# Minibinder variants against a polyhydroxyalkanoic acid system protein

The target was a polyhydroxyalkanoic acid system protein from Bradymonadaceae.

Target sequence: MADITIRRAHGMDHAEAKDKVHQIVDDLDYVDTAKWNGDGTKADIKGKGFKGDVAVTDTELVVNINLKLFAKPLKGKIEDQINKRMDSYFA

Starting binder: MEDDEEEIERKIRELRRIRREIRRLRRERGGKDAELYPYILAQADSFLNIAERLYRSGDYEKFRRNRETIEDAIDGFELFIRIFRQ

The predicted pose of the binder on its target:
């Protein structure tokens, strides 16, 4: 079970939602690498102390993040930051 | 290629820098997220003490057994710094 799971309906067309998710991932300073699949709808993401995945479907954004032991106290803060960026881009 | 002594020395420098940076961020944020800082600083102090003892003793076998844990801790501290610097 992932330490952080965020699932959010986006309410826009898939191409626009995809562009927004790419921008959110690029804006997160602590993401060191993002490996997008061929159509840009899924990525594996990694950084110091965590790894995860991001997906955009026709209807939803899905984020799963696993934190290493000493990063687990940051769960709430990371979740808050991601939600704030989603609010900003999908308001 | 870095040997074990050099690696421990580098970890000590890294942990000292991390502790300094977290103290700076605590000062700058004026009490926001106040409960996280004592916990993170206590952990950073603990790992710095561990690394310093390993360096003093030259117990490279014990260092190798604990390398991953020390690195995982440093990664967590770096993530903390990056989150709160944003």
């Amino acid at each position: 079970m992932a330490d952080i799971t965020i699932r959010r309906a986006h309410g826009m067309d898939h191409a626009e939602a995809k562009d927004k998710v790419h921008q959110i991932v690029d804006d997160l300073d602590y993401v060191d690498t993002a490996k997008w699949n061929g159509d840009g709808t899924k990525a594996d993401i990694k950084g110091k102390g965590f790894k995860g995945d991001v997906a955009v479907t026709d209807t939803e954004l899905v984020v799963n993040i696993n934190l290493k032991l000493f990063a687990k106290p940051l769960k709430g803060k990371i979740e808050d930051q991601i939600n704030k960026r989603m609010d900003s881009y999908f308001a | 290629m870095e040997d074990d002594e050099e690696e421990i020395e580098r970890k000590i420098r890294e942990l000292r820098r991390i502790r300094r940076e977290i103290r700076r961020l605590r000062r700058e944020r004026g009490g926001k997220d106040a409960e996280l800082y004592p916990y993170i600083l206590a952990q950073a102090d603990s790992f710095l003490n561990i690394a310093e003892r390993l360096y003093r003793s030259g117990d490279y076998e014990k260092f190798r057994r604990n390398r991953e844990t020390i690195e995982d801790a440093i990664d967590g501290f770096e993530l903390f710094i990056r989150i709160f610097r944003q």

All structures and rankings here are computed predictions, and no affinity was measured.

## Gly76Asn/Ile83Val/Arg85Ala

These mutations lay in the binder's third helix. Gly76 grazed target Phe70, Ala71 and Leu74, and Arg85 had no consistent partner. Ile83 rested against target Tyr30, Leu74, Lys77 and Ile78, with a backbone hydrogen bond to Gln81.

The variant ranked far lower than the starting design and could not be placed reliably. Asparagine may have crowded a close approach, or valine underfilled a hydrophobic site.

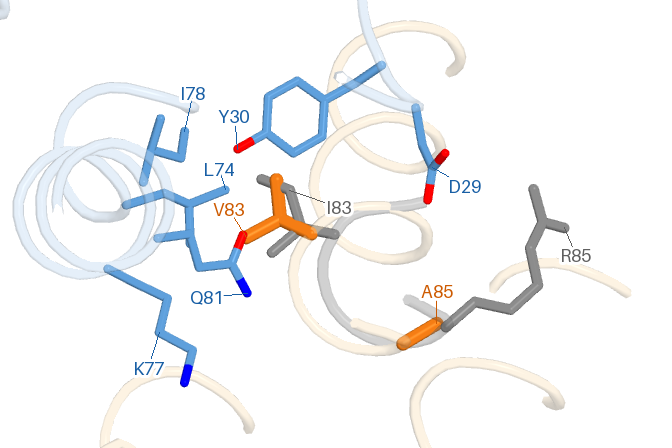
Ile83Val/Arg85Ala near target Tyr30, Leu74 and Ile78, with old side chains gray, new ones orange and target residues blue. Dashes in these pictures mark polar contacts in a single prediction; the text goes by what most predictions agree on, which may be fewer bonds.

## Arg82Lys/Ile83Trp

Binder Arg82 lay against target Tyr30 and formed a salt bridge with Asp32, while neighboring Ile83 filled the site around Leu74 and Ile78.

This pair also ranked far lower, with no dependable binding mode predicted. Because lysine preserves the positive charge, the bulky tryptophan was the likelier cause.

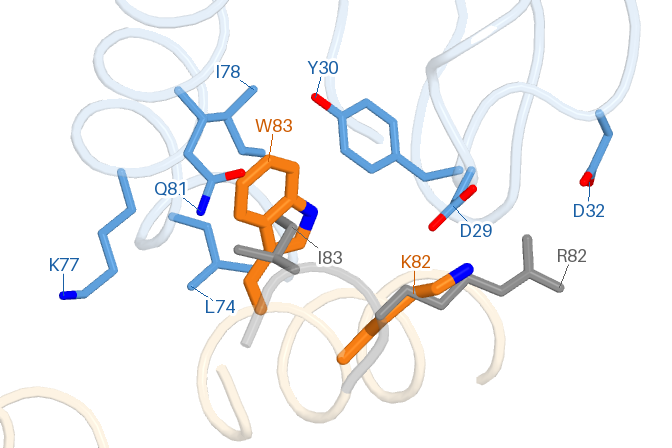
Arg82Lys/Ile83Trp beside target Tyr30, Asp32, Leu74 and Ile78.

## Tyr39Thr/Ile83Leu

Tyr39, in the binder's second helix, touched target Pro73, and Ile83 sat among Tyr30, Leu74, Lys77 and Ile78.

The variant ranked higher and became the running best. Thr39 made no persistent contact, while Leu83 kept target Tyr30, Leu74 and Ile78. Binder Arg29 also no longer lay near the like-charged target Lys77. Reduced repulsion may have helped, as may leucine, which has isoleucine's size but suits a helix better.

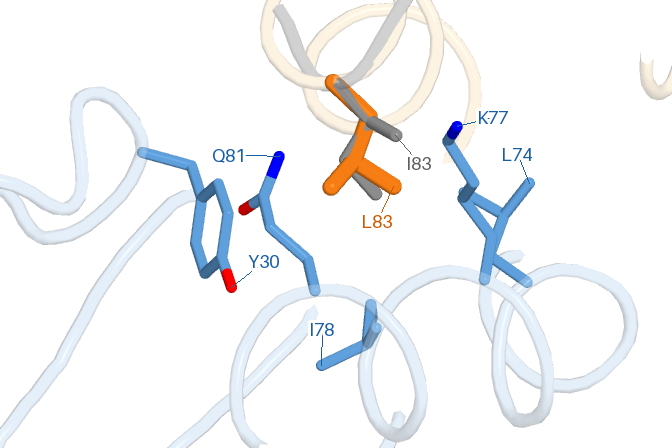
Ile83Leu among target Tyr30, Leu74, Lys77 and Ile78.

## Ile40Met/Leu54Ile/Gly76Ala

Neither Ile40 nor Leu54, both in the binder's second helix, engaged the target consistently. Gly76 only brushed target Phe70, Ala71 and Leu74.

Together the mutations ranked higher, and all were carried forward. Ala76 settled against target Phe70 and Ala71, and Met40 reached Pro73. Binder Leu36 also met target Pro73, and Leu83 gained target Lys77. Alanine's methyl group plausibly filled a small gap and steadied the helix, although methionine's longer reach could share the credit.

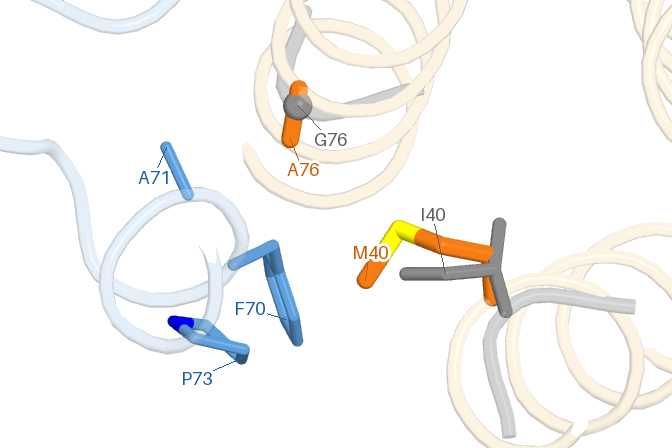
Ile40Met/Gly76Ala facing target Phe70, Ala71 and Pro73.

## Ala73Val/Phe84Trp

On the binder's third helix, Ala73 contacted target Phe70, and Phe84 leaned on target Lys77.

The variant ranked lower than the running best. Both larger residues kept their partners, but binder Met40 lost target Pro73. The added bulk may have shifted the helices without supplying useful new contact.

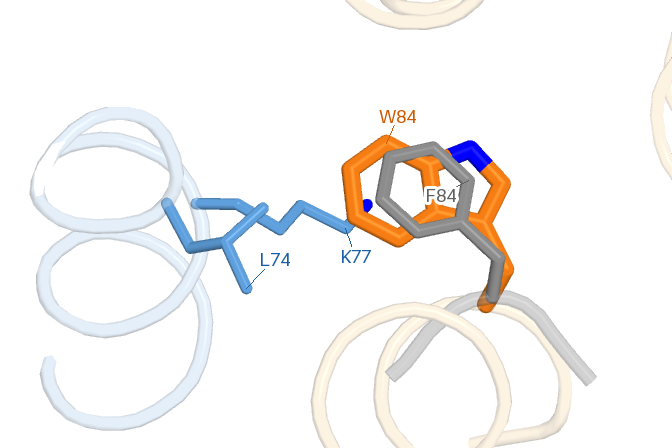
Phe84Trp next to target Leu74 and Lys77.

## Met1His/Ala44Leu/Ala76Gly

Binder Met1, at the N-terminus, and Ala44, in the second helix, had no regular target partners. Ala76 sat against target Phe70 and Ala71.

A lower ranking followed. His1 and Leu44 remained out of contact, and Gly76 returned to skimming the surface. This supported a role for the methyl group at position 76, though Leu44 could have disturbed the binder's own fold.

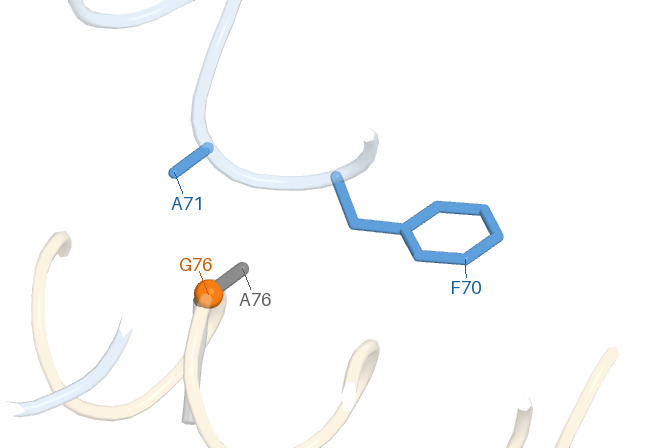
Ala76Gly opposite target Phe70 and Ala71.

## Phe47Met/Arg82Lys

Phe47, in the binder's second helix, contacted target Phe70. Arg82 touched target Tyr30 and paired with Asp32.

The ranking was essentially unchanged, and the running best stayed. Met47 and Lys82 reproduced those interactions, while binder Lys32 came near the like-charged target Lys77. A flexible hydrophobic chain apparently could replace the ring, and either basic residue could serve the salt bridge.

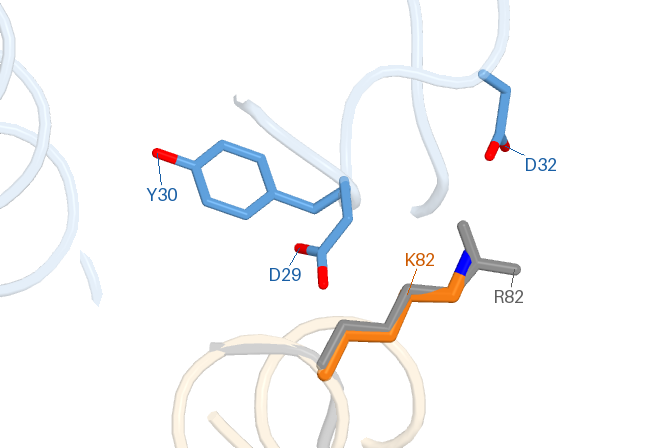
Arg82Lys alongside target Asp29, Tyr30 and Asp32.

## Asp72Trp/Leu83His

Binder Asp72, in the third helix, formed a salt bridge with target Lys68. Leu83 occupied the site lined by target Tyr30, Leu74, Lys77 and Ile78.

The variant ranked far lower, and its position on the target was uncertain. It removed a charge pair and introduced a polar ring at a largely hydrophobic site, either of which could have been responsible.

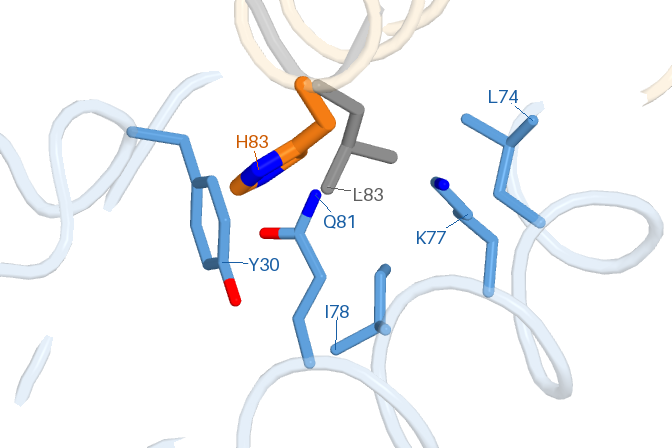
Leu83His laid onto the earlier design's pose, near target Tyr30, Leu74 and Ile78.

## Arg82Lys/Phe84Ile

Near the end of the binder's third helix, Arg82 engaged target Tyr30 and Asp32, and Phe84 lay along target Lys77.

This combination ranked higher and became the running best. Lys82 kept both interactions, whereas Ile84 had no lasting contact. Binder Asp33 now lay against target Lys77, Met40 reached target Leu74, and Gln86 hydrogen-bonded to the backbone of target Asp27, although Leu36 left target Pro73. Removing the ring may have let the surrounding residues settle closer, but that mutation was not tested alone.

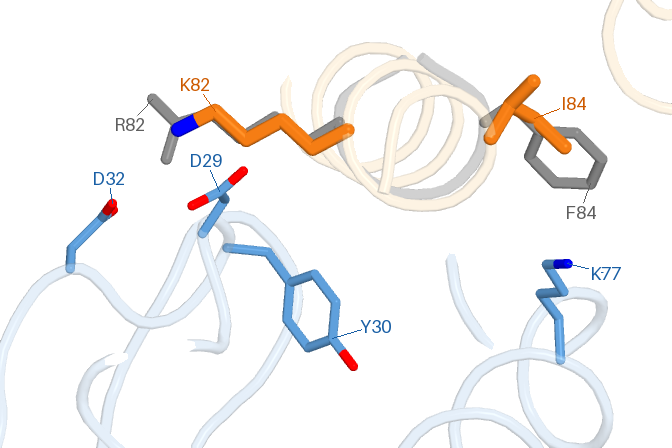
Arg82Lys/Phe84Ile with target Tyr30, Asp32 and Lys77.

## Leu83Lys/Ile84Ala

Binder Leu83 nestled among target Tyr30, Leu74, Lys77 and Ile78, while Ile84 had no stable partner.

The variant ranked far lower and yielded no trustworthy complex. Lysine probably suited position 83 poorly, bringing a charge into hydrophobic surroundings next to the positive target Lys77. A contribution from Ala84 could not be excluded.

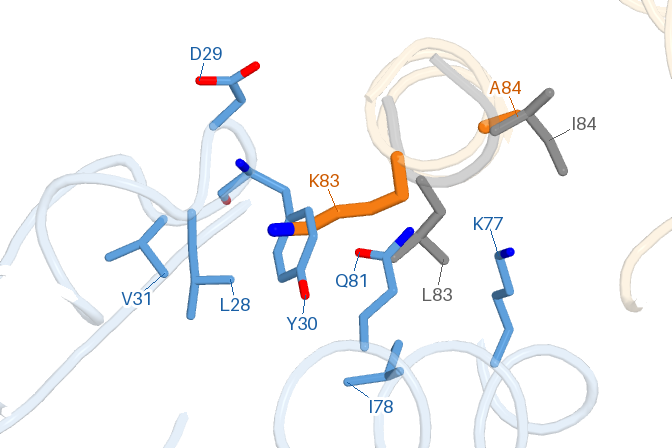
Leu83Lys/Ile84Ala laid onto the earlier design's pose, near target Tyr30, Lys77 and Ile78.

## Leu36Val/Ala76Thr

Leu36, in the binder's second helix, now contacted target Leu74, and Ala76 fitted against Phe70 and Ala71.

These mutations ranked far lower, even though Thr76 kept both partners and added a hydrogen bond to the backbone of target Ala71. The shorter Val36 scarcely reached target Leu74, and binder Ala73 lost target Phe70. Threonine's branched side chain may have wedged the helix away, at a cost the hydrogen bond did not repay.

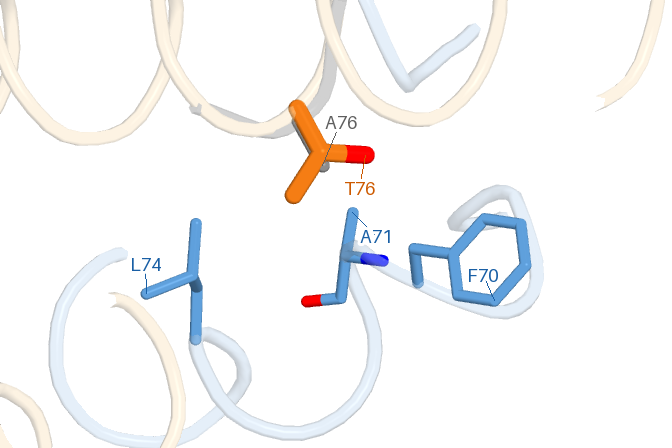
Ala76Thr against target Phe70, Ala71 and Leu74.

## Arg26Gln/Gln43Leu/Arg53Gly

Binder Arg26 and Arg53, in the first and second helices, lacked consistent target contacts. Gln43, also in the second helix, lightly touched target Phe70 and Pro73.

The variant ranked about level with the running best and was not retained. Leu43 made firmer contact with target Phe70, while Gln26 and Gly53 stayed clear. Any benefit may have been small, or offset by placing glycine in a helix.

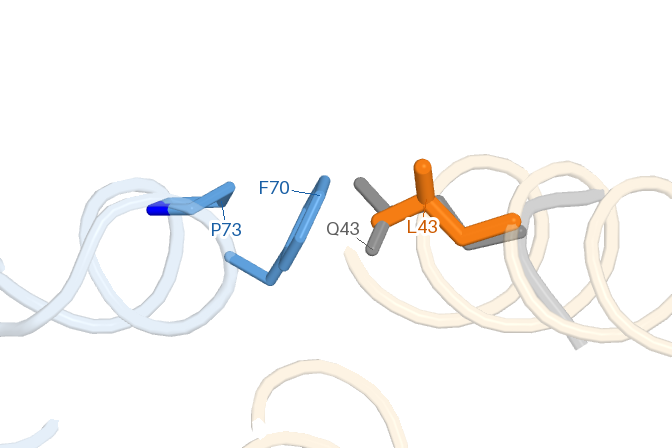
Gln43Leu near target Phe70 and Pro73.

## Phe47Leu/Ala76Ile

Binder Phe47 and Ala76 both contacted target Phe70, and Ala76 also met Ala71.

The pair ranked far lower. Ile76 additionally reached target Gly49, but Leu47 hardly touched Phe70. Binder Glu78 lost target Lys48, Lys82 lost its salt bridge to target Asp32, and Gln86 traded its hydrogen bond to target Asp27 for one to Asp29. Despite new contacts from binder Gln43 and Asp72, the pattern suggested that a bulky residue at 76 displaced the third helix.

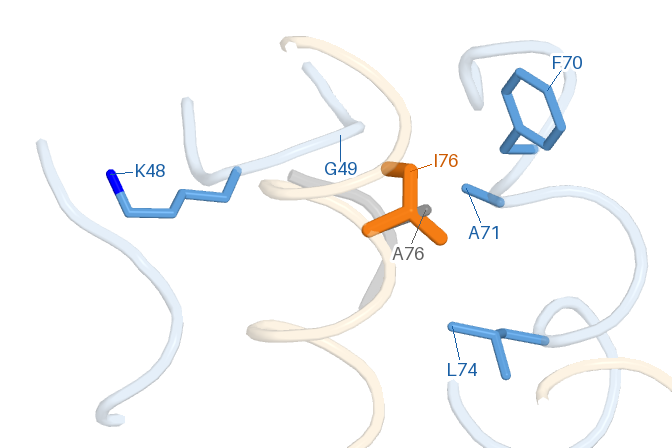
Ala76Ile amid target Gly49, Phe70, Ala71 and Leu74.

## Asp72Lys/Leu79Phe/Lys82Leu

Along the binder's third helix, Asp72 and Lys82 formed salt bridges with target Lys68 and Asp32, respectively. Leu79 lay between target Tyr30, Phe50 and Leu74.

The variant ranked lower. Phe79 extended its contacts to target Lys48, Gly49 and Ile78, Lys72 touched Phe70, and Leu82 kept Tyr30. However, both salt bridges disappeared, and binder Arg29 approached the like-charged target Lys77. The electrostatic losses may have outweighed the broader packing.

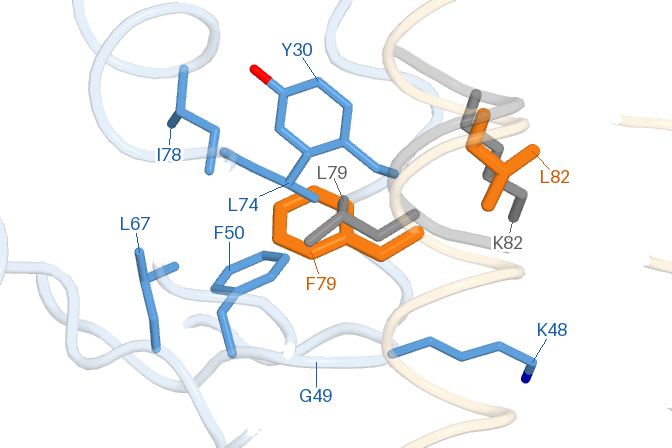
Leu79Phe/Lys82Leu near target Tyr30, Lys48, Phe50 and Leu74.

## Asp3Ser/Tyr60Leu/Ile84Met

Asp3, in the binder's first helix, and Tyr60 and Ile84, in the third, all lacked sustained target contact.

The ranking scarcely moved, and the running best stood. Of the new residues, only Met84 reached the target, at Lys77. Binder Leu83 lost that same lysine, Arg29 drew near it, and Gln86 lost a hydrogen bond to the backbone of target Asp29. Gains and losses may have cancelled.

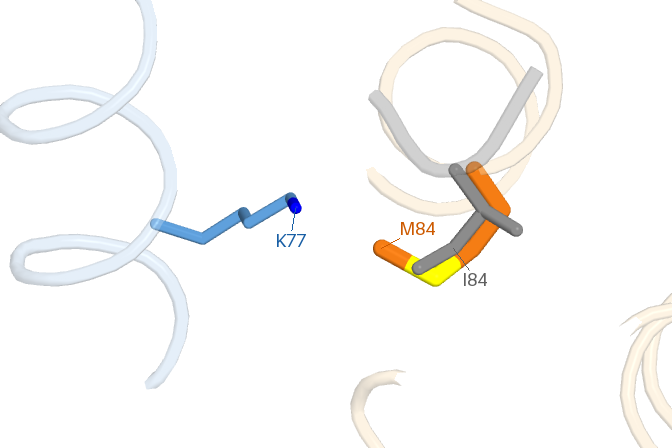
Ile84Met beside target Lys77.

## Arg16Lys/Thr39Lys/Phe47Met

Arg16, in the binder's first helix, did not engage the target. Thr39 by now rested on target Pro73, and Phe47 on Phe70.

This variant ranked alongside the running best without replacing it. Lys16 stayed out of contact, Lys39 only grazed target Pro73, and Met47 kept Phe70. Binder Gln43 gained contact with target Phe70 and a hydrogen bond to its backbone, perhaps compensating for the looser fit at Pro73.

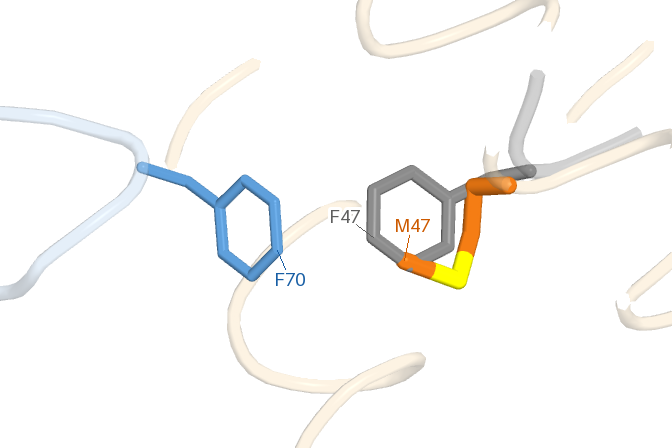
Phe47Met facing target Phe70.

## Phe47Met/Ile50Phe/Lys82Arg

Binder Phe47 touched target Phe70, whereas Ile50, a helical turn away, had no regular partner. Lys82 engaged target Tyr30 and Asp32.

Again the ranking was about the same, and the mutations were not kept. Met47 and Arg82 preserved the interactions, Phe50 of the binder stayed clear, and Gln43 again touched and hydrogen-bonded to target Phe70. Arginine and lysine appeared interchangeable at 82, making Phe84Ile the likelier source of the earlier gain.

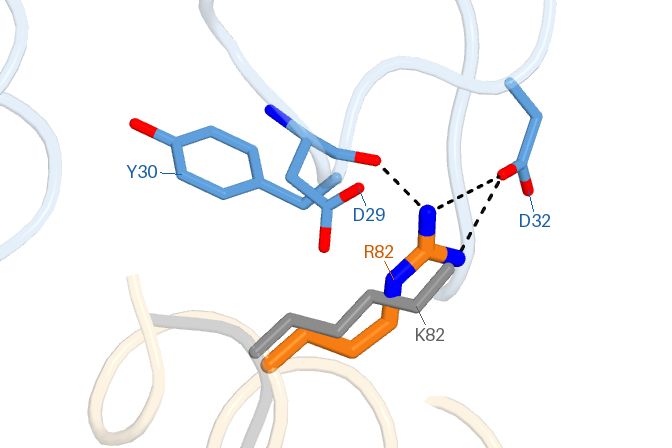
Lys82Arg near target Asp29, Tyr30 and Asp32.

## What the predictions favor for this target

The best design overall came from the Arg82Lys/Phe84Ile variant and also carried Tyr39Thr, Ile40Met, Leu54Ile, Gly76Ala and Ile83Leu. It ranked far higher than the starting design, and its interface was confidently predicted.

Final sequence: MEDDEEEIERKIRELRRIRREIRRLRRERGGKDAELYPTMLAQADSFLNIAERIYRSGDYEKFRRNRETIEDAIDAFELFIKLIRQ

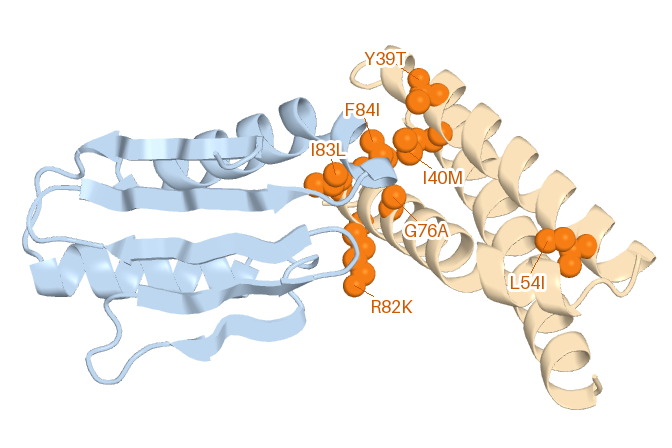
The whole final complex, with the target pale blue, the binder pale orange and side chains that differ from the start as orange spheres.

The predictions favored a binder whose third helix laid Leu79, Phe80 and Leu83 on the hydrophobic surface formed by target Tyr30, Phe50, Leu74 and Ile78. Leucine was preferred at 83, where variants carrying valine, tryptophan, histidine or lysine all ranked far lower. Alanine suited 76, against target Phe70 and Ala71: glycine appeared too small, and asparagine, threonine and isoleucine too large. These preferences were inferred from combined mutations.

From the binder's second helix, the predictions favored Leu36 and Met40 reaching the target's Pro73–Leu74 patch, and phenylalanine or methionine at 47 against target Phe70. Isoleucine or methionine served at binder position 84, apparently better than an aromatic ring.

Around this core, the favored charges were complementary: binder Asp33 with target Lys77, Asp72 with target Lys68, and lysine or arginine at 82 with target Asp32. The predictions argued against crowding position 76, placing polar or oversized residues at 83, and trading salt bridges for additional hydrophobic contact.